Designing a minibinder against inorganic pyrophosphatase

Target, inorganic pyrophosphatase: MAFENKIVEAFIEIPTGSQNKYEFDKERGIFKLDRVLYSPMFYPAEYGYLQNTLALDGDPLDILVITTNPPFPGCVIDTRVIGYLNMVDSGEEDAKLIGVPVEDPRFDEVRSIEDLPQHKLKEIAHFFERYKDLQGKRTEIGTWEGPEAAAKLIDECIARYNEQK

Starting binder: GLAAFLRMSPSEKRRVLKRAVKRFLRPARRLMMRAVDATNSPESGLSDAQKRRLRRFLYRPYFRLRKFLFRLVDRAV

The two are predicted to dock like this:
């Protein structure tokens, strides 16, 4: 049986190119500026999370979306998940999904991380490795994982969310 | 130190204290995850329903304690 990529609703907090770290305050229904990044670095993709998921760090599962044009904070993008990046932030495992918009034909041929320009993956990993340097924080970059591993991770985080509520 | 911490903004204080809570809970998280991994193992002999019930038992105390401690930080700062 052929694998079918997971399709998810990505809730975008921070658009590509932003130095602003926006954060959605669920209780108040507003966006807050958490901070301007301390480094002259800019988010390399749309960045947000999957609602109704629970990662081991206690937050929803994070996602990056590669798009043609950046949306606005709070935009939901129907996203085909093509993999994830493993990393360790402050001694804790942290996973960042990566995907592309379902409704943009420019990405129809993108089904796995191997289908993206490999330098883009290096830029993303480099961003998360270094963007906290002027905050004095260590981040370890691990490996990129494929879409099957990502689908399994998503299912685990959905189940965890439902099992602990 | 303490003097530097006291000069921080409320948001900075919350971030520092939440990081400390995460570090404090790290051994408990690792223990919980070893138990979850054992539960999920095919060698456990558990049905899918039994696995879900045991995972809930393992997750709830950890995540509820974490949420409680984060709320204490929010109220203290």
């Amino acid at each position: 049986m052929a694998f079918e990529n997971k399709i998810v609703e990505a809730f975008i907090e921070i658009p590509t190119g932003s130095q602003n770290k926006y954060e959605f305050d669920k209780e108040r229904g507003i966006f807050k500026l958490d901070r301007v990044l301390y480094s002259p670095m800019f988010y390399p993709a749309e960045y947000g999370y999957l609602q109704n998921t629970l990662a081991l760090d206690g937050d929803p599962l994070d996602i990056l979306v590669i798009t043609t044009n950046p949306p606005f904070p709070g935009c939901v993008i129907d996203t085909r998940v093509i993999g994830y990046l493993n990393m360790v932030d402050s001694g804790e495992e942290d996973a960042k999904l990566i995907g592309v918009p379902v409704e943009d034909p420019r990405f129809d041929e993108v089904r796995s991380i191997e289908d993206l320009p490999q330098h883009k993956l290096k830029e993303i990993a480099h961003f998360f490795e270094r963007y906290k340097d002027l905050q004095g924080k260590r981040t370890e970059i691990g490996t990129w994982e494929g879409p099957e591993a990502a689908a399994k991770l998503i299912d685990e985080c959905i189940a965890r969310y439902n099992e602990q509520k | 130190g303490l003097a530097a911490f006291l000069r921080m903004s409320p948001s900075e204080k919350r971030r520092v204290l939440k990081r400390a809570v995460k570090r404090f809970l790290r051994p408990a998280r690792r223990l919980m995850m070893r138990a979850v991994d054992a539960t999920n193992s095919p060698e456990s002999g558990l049905s899918d329903a039994q696995k879900r019930r045991l995972r809930r038992f393992l997750y709830r105390p950890y995540f509820r304690l974490r949420k409680f401690l984060f709320r204490l930080v929010d109220r203290a700062v």

Every structure and binding effect here is a computed prediction, not a measurement.

1. The binder's Glu12, in helix 2, grazes target Tyr38, while its Asp37 (helix 2) and Pro42 (a loop) make no lasting contact. Which way does Glu12Gln + Asp37Glu + Pro42Gly shift affinity?

Prediction: Neither way; affinity is likely unchanged. Gln12 also just brushes Tyr38 and the other two positions stay uninvolved, which may be why so little happens, although binder Arg19 stops resting against target Lys137. The starting binder remains the working design.

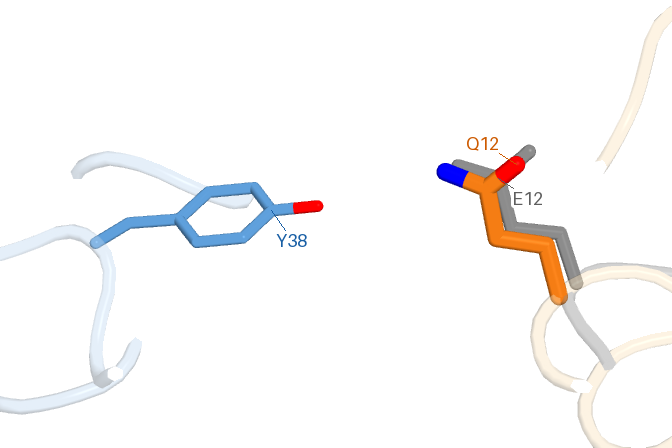
Glu12Gln beside target Tyr38, with the old side chain gray, the new one orange and the target blue. These views use one predicted model apiece and draw its polar contacts as dashes; the description keeps to bonds found in a majority of the models.

2. Binder Arg60, in helix 3, lies against target Gln164 and hydrogen-bonds to the backbone of target Lys165. Is Arg60Gln worth making?

Prediction: Not for binding; no change is expected. Glutamine keeps both contacts, suggesting that they need no positive charge. Binder Arg19 again loses touch with target Lys137, and the working design keeps Arg60.

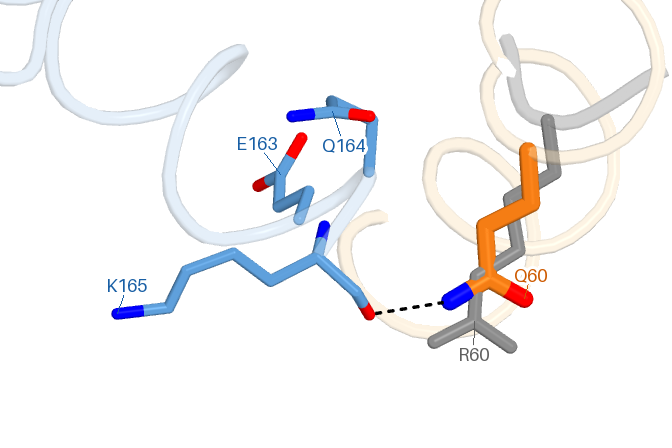
Arg60Gln with target Glu163, Gln164 and Lys165.

3. Further along helix 3, Arg66 hydrogen-bonds to the backbone of target Asp57 and sits against target Gly58. How does Arg66His look for binding?

Prediction: Promising; modelled binding improves. Histidine makes the same contacts, so these alone do not explain the gain. Its shorter, less flexible side chain may cost less to hold in place. His66 joins the working design.

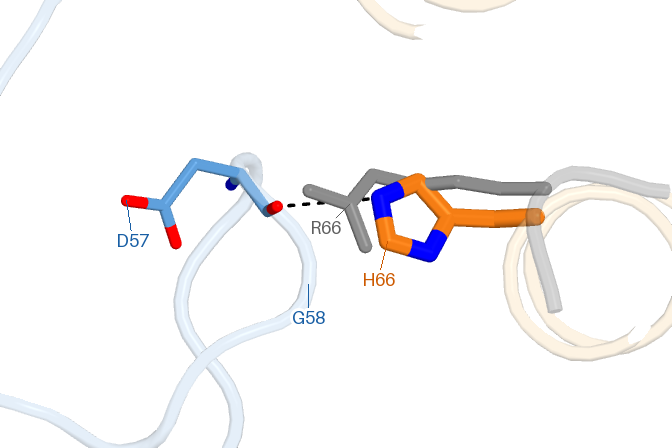
Arg66His with target Asp57 and Gly58.

4. Binder Arg56, also in helix 3, leans on target Glu163. Does Arg56Lys weaken binding?

Prediction: No, computed binding looks unaffected. Lysine rests on Glu163 too, and one long, positive side chain seems to serve as well as the other. The mutation is not kept.

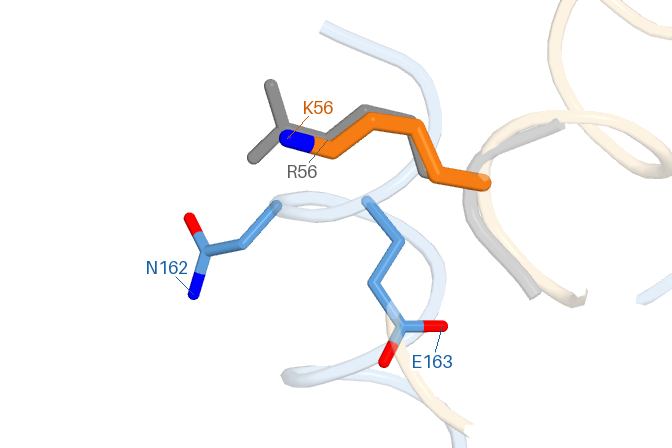
Arg56Lys near target Asn162 and Glu163.

5. In helix 2, binder Arg29 touches target Leu56 and forms a salt bridge with target Glu92. In which direction does Arg29Met move affinity?

Prediction: Neither; affinity likely holds steady. Methionine keeps the Leu56 contact but cannot form the salt bridge. A better hydrophobic match with leucine may offset the lost charge pair. Arg29 stays.

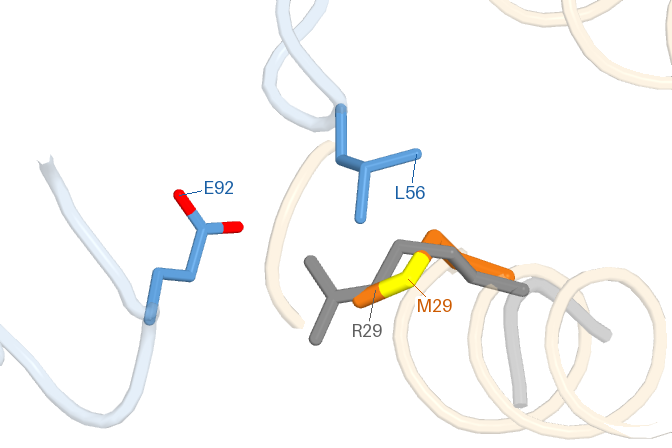
Arg29Met with target Leu56 and Glu92.

6. The working design still has Arg56 against target Glu163. Would Arg56Gly be worthwhile?

Prediction: Probably, yes; a gain in binding is predicted. Glycine hardly reaches Glu163, but binder Arg60 gains a hydrogen bond to that residue's backbone. Since lysine made no difference, the benefit plausibly comes from clearing away a long side chain so that its neighbour can settle against the target. Gly56 is carried forward alongside His66.

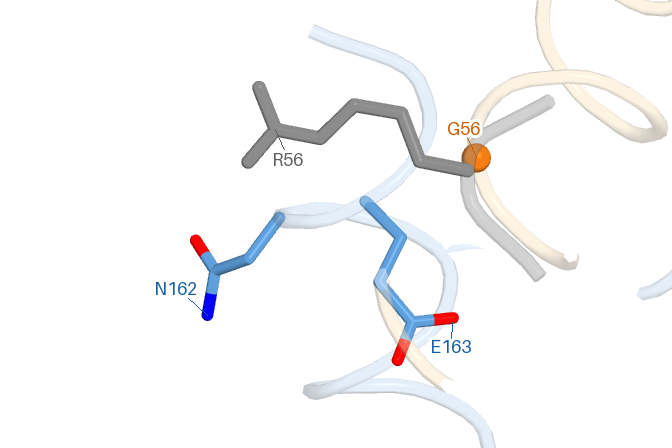
Arg56Gly near target Asn162 and Glu163.

7. In helix 2, Arg15 pairs with target Asp34 but lies near the like-charged target Arg35, and Lys22 skims target Asp57, Asp59 and Glu92. In helix 3, Tyr59 contacts target Arg160 and Gln164, hydrogen-bonding to the former. What is the outlook for Arg15Gln + Lys22Thr + Tyr59Phe?

Prediction: Very poor; modelled binding deteriorates sharply. The variant cannot be placed reliably on the target, so its contacts are unknown. Removing two charges and the tyrosine hydroxyl may strip away polar anchors, but no single mutation can be blamed. The working design stands.

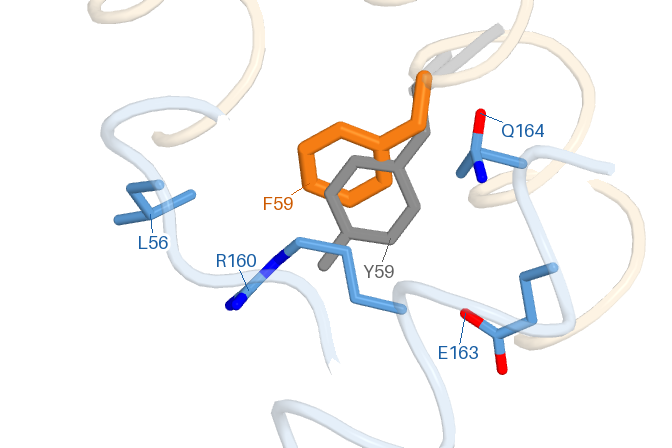
Tyr59Phe, with the variant overlaid on the earlier design's pose, near target Leu56, Arg160, Glu163 and Gln164.

8. Binder Arg19, in helix 2, presses against target Lys137 despite their shared charge. Binder Tyr59 holds target Arg160 and Gln164, while binder Arg60 touches target Gln164 and Lys165 and hydrogen-bonds to the target backbone at Glu163 and Lys165. Does Arg19Pro + Tyr59Lys + Arg60Met weaken binding?

Prediction: Yes, by a large computed margin. The binder sits differently: Pro19 has no stable partner, Lys59 forms a hydrogen bond with target Asn86 and a salt bridge with target Glu93, and Met60 meets target Val88 and Glu140. Proline tends to disrupt helices, and this may compound the lost grip on the target's C-terminal end. None of these mutations is kept.

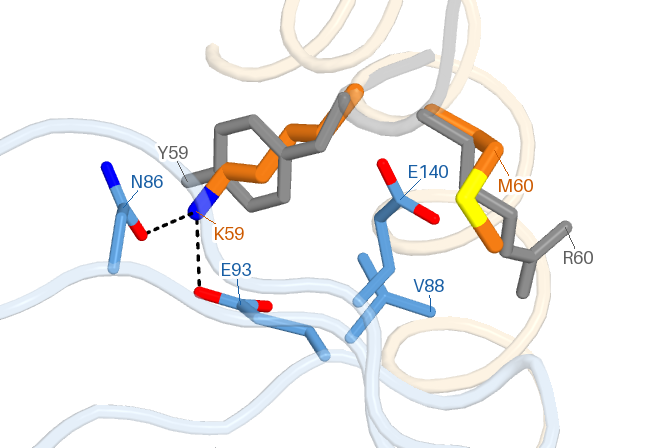
Tyr59Lys + Arg60Met, with the old binder overlaid on the new pose, near target Asn86, Val88, Glu93 and Glu140.

9. Binder Phe63, in helix 3, nestles among target Leu54, Leu56, Gly58 and Arg160. Does Phe63Tyr send affinity up or down?

Prediction: Neither; affinity is expected to stay about level. Tyrosine keeps those contacts, reaches target Gln164 and hydrogen-bonds to the Leu56 backbone. Binder Lys22 also gains a salt bridge with target Asp59, and binder Lys67 a hydrogen bond to Gln164. The extra polar contacts may only repay the cost of shedding water. Phe63 stays.

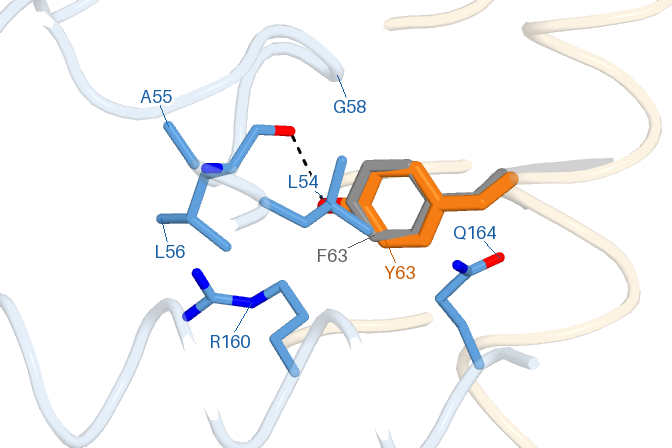
Phe63Tyr among target Leu54, Ala55, Leu56, Gly58, Arg160 and Gln164.

10. In the binder's helix 2, Ser11 has no regular partner, Arg15 bridges to target Asp34 beside target Arg35, and Arg19 abuts target Lys137. Is Ser11Ala + Arg15Asp + Arg19Asp worth it?

Prediction: Probably so; stronger binding is expected. Asp15 forms a salt bridge with Arg35 and Asp19 with Lys137, while Ala11 lightly brushes Asp34 and Arg35. Binder Lys22 now rests on target Glu92, and binder Arg52 on target Glu163. Turning two repulsions into attractions likely outweighs the lost Asp34 bridge, though no mutation is tested alone. All three enter the working design.

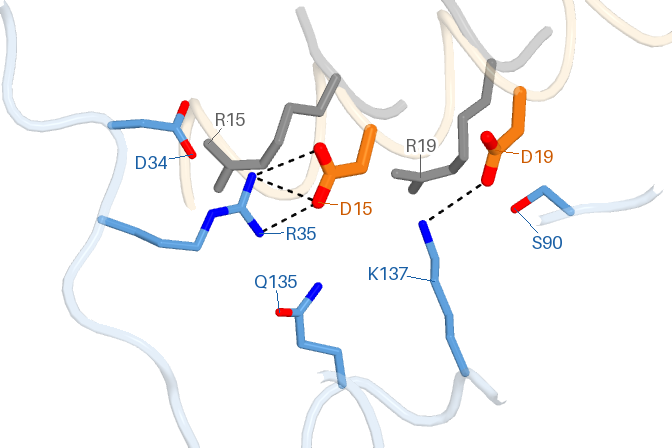
Arg15Asp + Arg19Asp with target Asp34, Arg35, Ser90, Gln135 and Lys137.

11. Binder Glu12 now lies against target Tyr38 and hydrogen-bonds to it, Asp19 pairs with target Lys137, and Arg52, in helix 3, contacts target Glu163. How does binding fare with Glu12Lys + Asp19Phe + Arg52Glu?

Prediction: Poorly; modelled binding declines. Lys12 scarcely meets Tyr38, Phe19 trades the salt bridge for contact with target Ser90, and Glu52 puts a negative charge against Glu163. Binder Lys22 leaves target Glu92, although binder Tyr59 regains a hydrogen bond to target Arg160. Poorer charge matching overall is a plausible cause, and the variant is set aside.

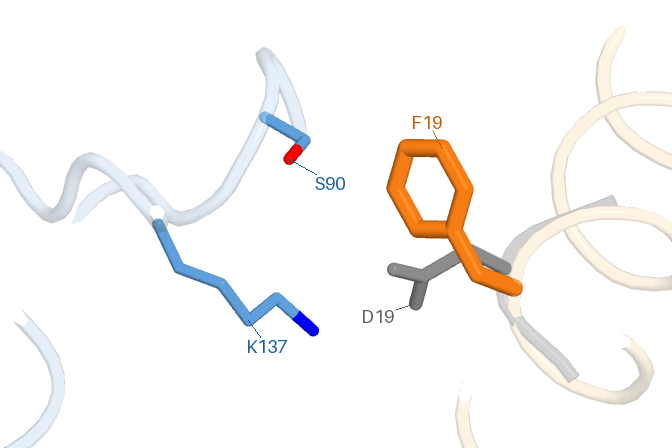
Asp19Phe with target Ser90 and Lys137.

12. On the binder, Glu12 holds target Tyr38, Arg29 pairs with target Glu92, and Phe63 covers target Leu54, Leu56, Gly58 and Arg160. Does Glu12Ile + Arg29Leu + Phe63Thr loosen binding?

Prediction: Yes, a severe loss is predicted. Ile12 touches target Arg35, Tyr38 and Gln135 without the hydrogen bond, and Leu29 swaps the salt bridge for contact with Leu56. Thr63 hydrogen-bonds to target Gln164 but keeps only Leu54 of the ring's partners, and binder Arg60 loses its bond to target Glu163. Because Arg29Met gave up the same bridge harmlessly, the missing ring is a likelier suspect, though it is not isolated. The working design is unchanged.

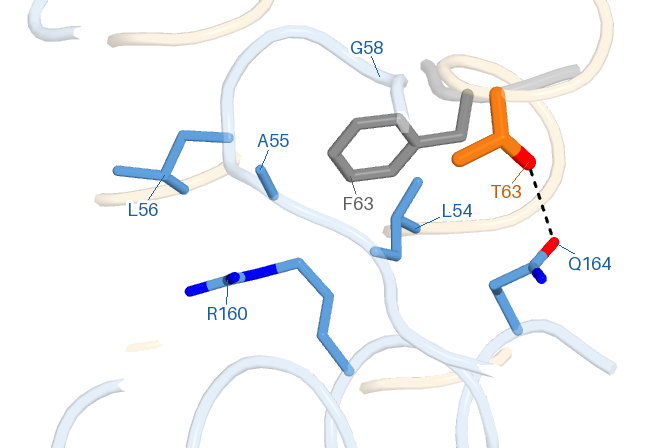
Phe63Thr among target Leu54, Ala55, Leu56, Gly58, Arg160 and Gln164.

13. Binder Asp15 pairs with target Arg35, while Arg52 rests on target Glu163 and Gly56 only grazes it. Where does Asp15Tyr + Arg52Val + Gly56Arg take affinity?

Prediction: Downward; affinity likely drops. Tyr15 hydrogen-bonds to target Lys132 and touches target Lys137, while Val52 and Arg56 both contact Glu163. The Arg35 salt bridge disappears, as does one between binder Arg71 and target Glu27. These losses, together with undoing the favorable glycine, may account for the decline. The variant is dropped.

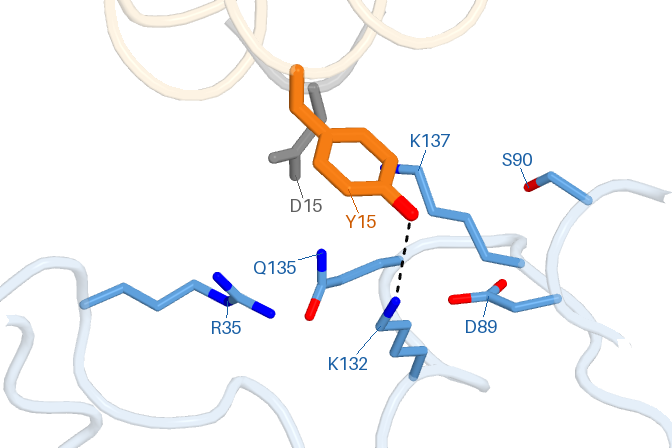
Asp15Tyr with target Arg35, Asp89, Ser90, Lys132, Gln135 and Lys137.

14. In the binder's helix 3, Gly56 skims target Glu163, Tyr59 lies on target Arg160 and Gln164, and Arg60 bonds to the target backbone at Glu163 and Lys165. Would Gly56Ser + Tyr59Gly + Arg60Tyr pay off?

Prediction: Probably not; binding is predicted to fall steeply. Ser56 hydrogen-bonds to the Glu163 backbone, and the binder backbone at Arg55, Ser56 and Tyr60 bonds to Gln164, which Gly59 hardly touches. These new bonds apparently cannot replace the ring at 59 and Arg60's hold, and glycine may also loosen the helix here. Nothing is carried forward.

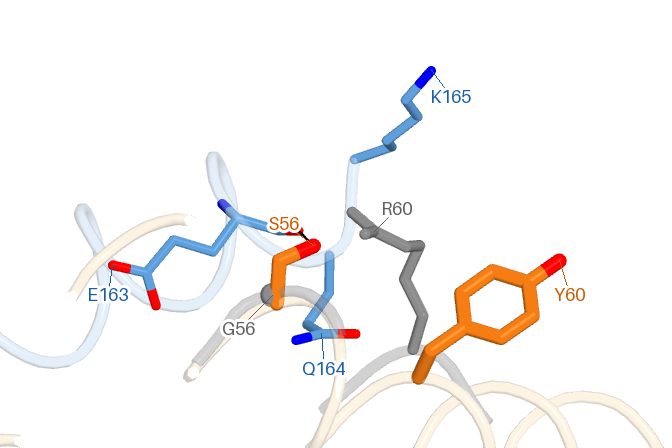
Gly56Ser + Arg60Tyr with target Glu163, Gln164 and Lys165.

15. Binder Arg29 bridges to target Glu92, Gly56 brushes target Glu163, and His66 bonds to the backbone of target Asp57 while resting on target Gly58. How does Arg29Met + Gly56Arg + His66Arg look for binding?

Prediction: Very poor; computed binding is far weaker. Met29 has no lasting contact and Arg56 leans on Glu163. Arg66 keeps the Asp57 bond and pairs with Glu92, which loses its bridge to binder Arg26 as well. Binder Arg52 and Arg60 lose their Glu163 contacts. Reversing two earlier gains probably contributes, but each mutation's share is unknown. The working design stays as it is.

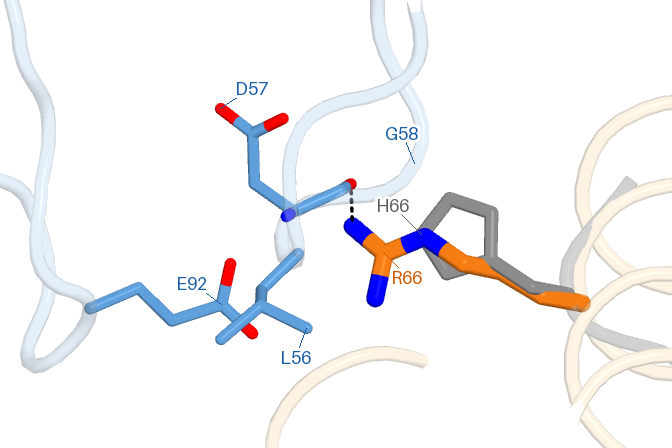
His66Arg with target Leu56, Asp57, Gly58 and Glu92.

The best design overall carries Ser11Ala + Arg15Asp + Arg19Asp + Arg56Gly + Arg66His. It is predicted to bind far better than the starting binder, through a confidently modelled interface.

Final binder: GLAAFLRMSPAEKRDVLKDAVKRFLRPARRLMMRAVDATNSPESGLSDAQKRRLRGFLYRPYFRLHKFLFRLVDRAV

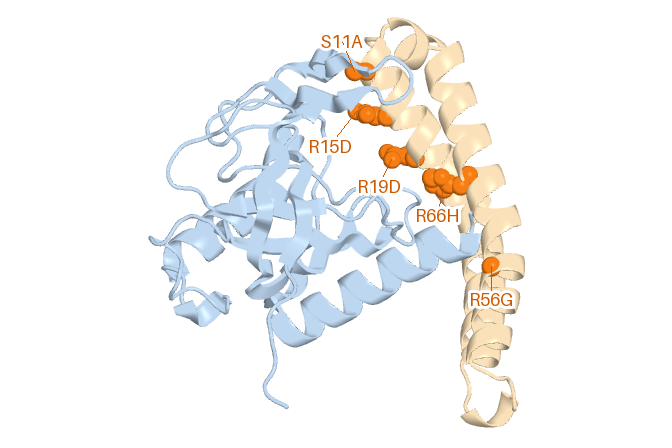
The final complex, with the target pale blue, the binder pale orange and side chains that differ from the start as orange spheres.

Along the binder's helix 2, the predictions favor charges that complement the target: acidic side chains at 15 and 19, facing target Arg35 and Lys137. Binder Arg26 and Arg29 pair with target Glu92, although methionine at 29 is tolerated when tried alone. Binder Glu12 hydrogen-bonds to target Tyr38, and binder Met33 offers a hydrophobic surface to target Leu56.

Along helix 3, they favor an aromatic ring at 63, either phenylalanine or tyrosine, over target Leu54 and Leu56, with histidine at 66 and glycine at 56 in place of arginine. They also support keeping Tyr59 against target Arg160 and Gln164, and a hydrogen-bond donor such as arginine or glutamine at 60 for the target's C-terminal backbone. Binder Arg55 and Arg71 add salt bridges to target Glu163 and Glu27, respectively, though neither is varied.

The warnings come from combined mutations and so are less certain. The predictions argue against placing like charges face to face, putting proline in helix 2, and shrinking the rings at 59 or 63, even when new hydrogen bonds appear in return.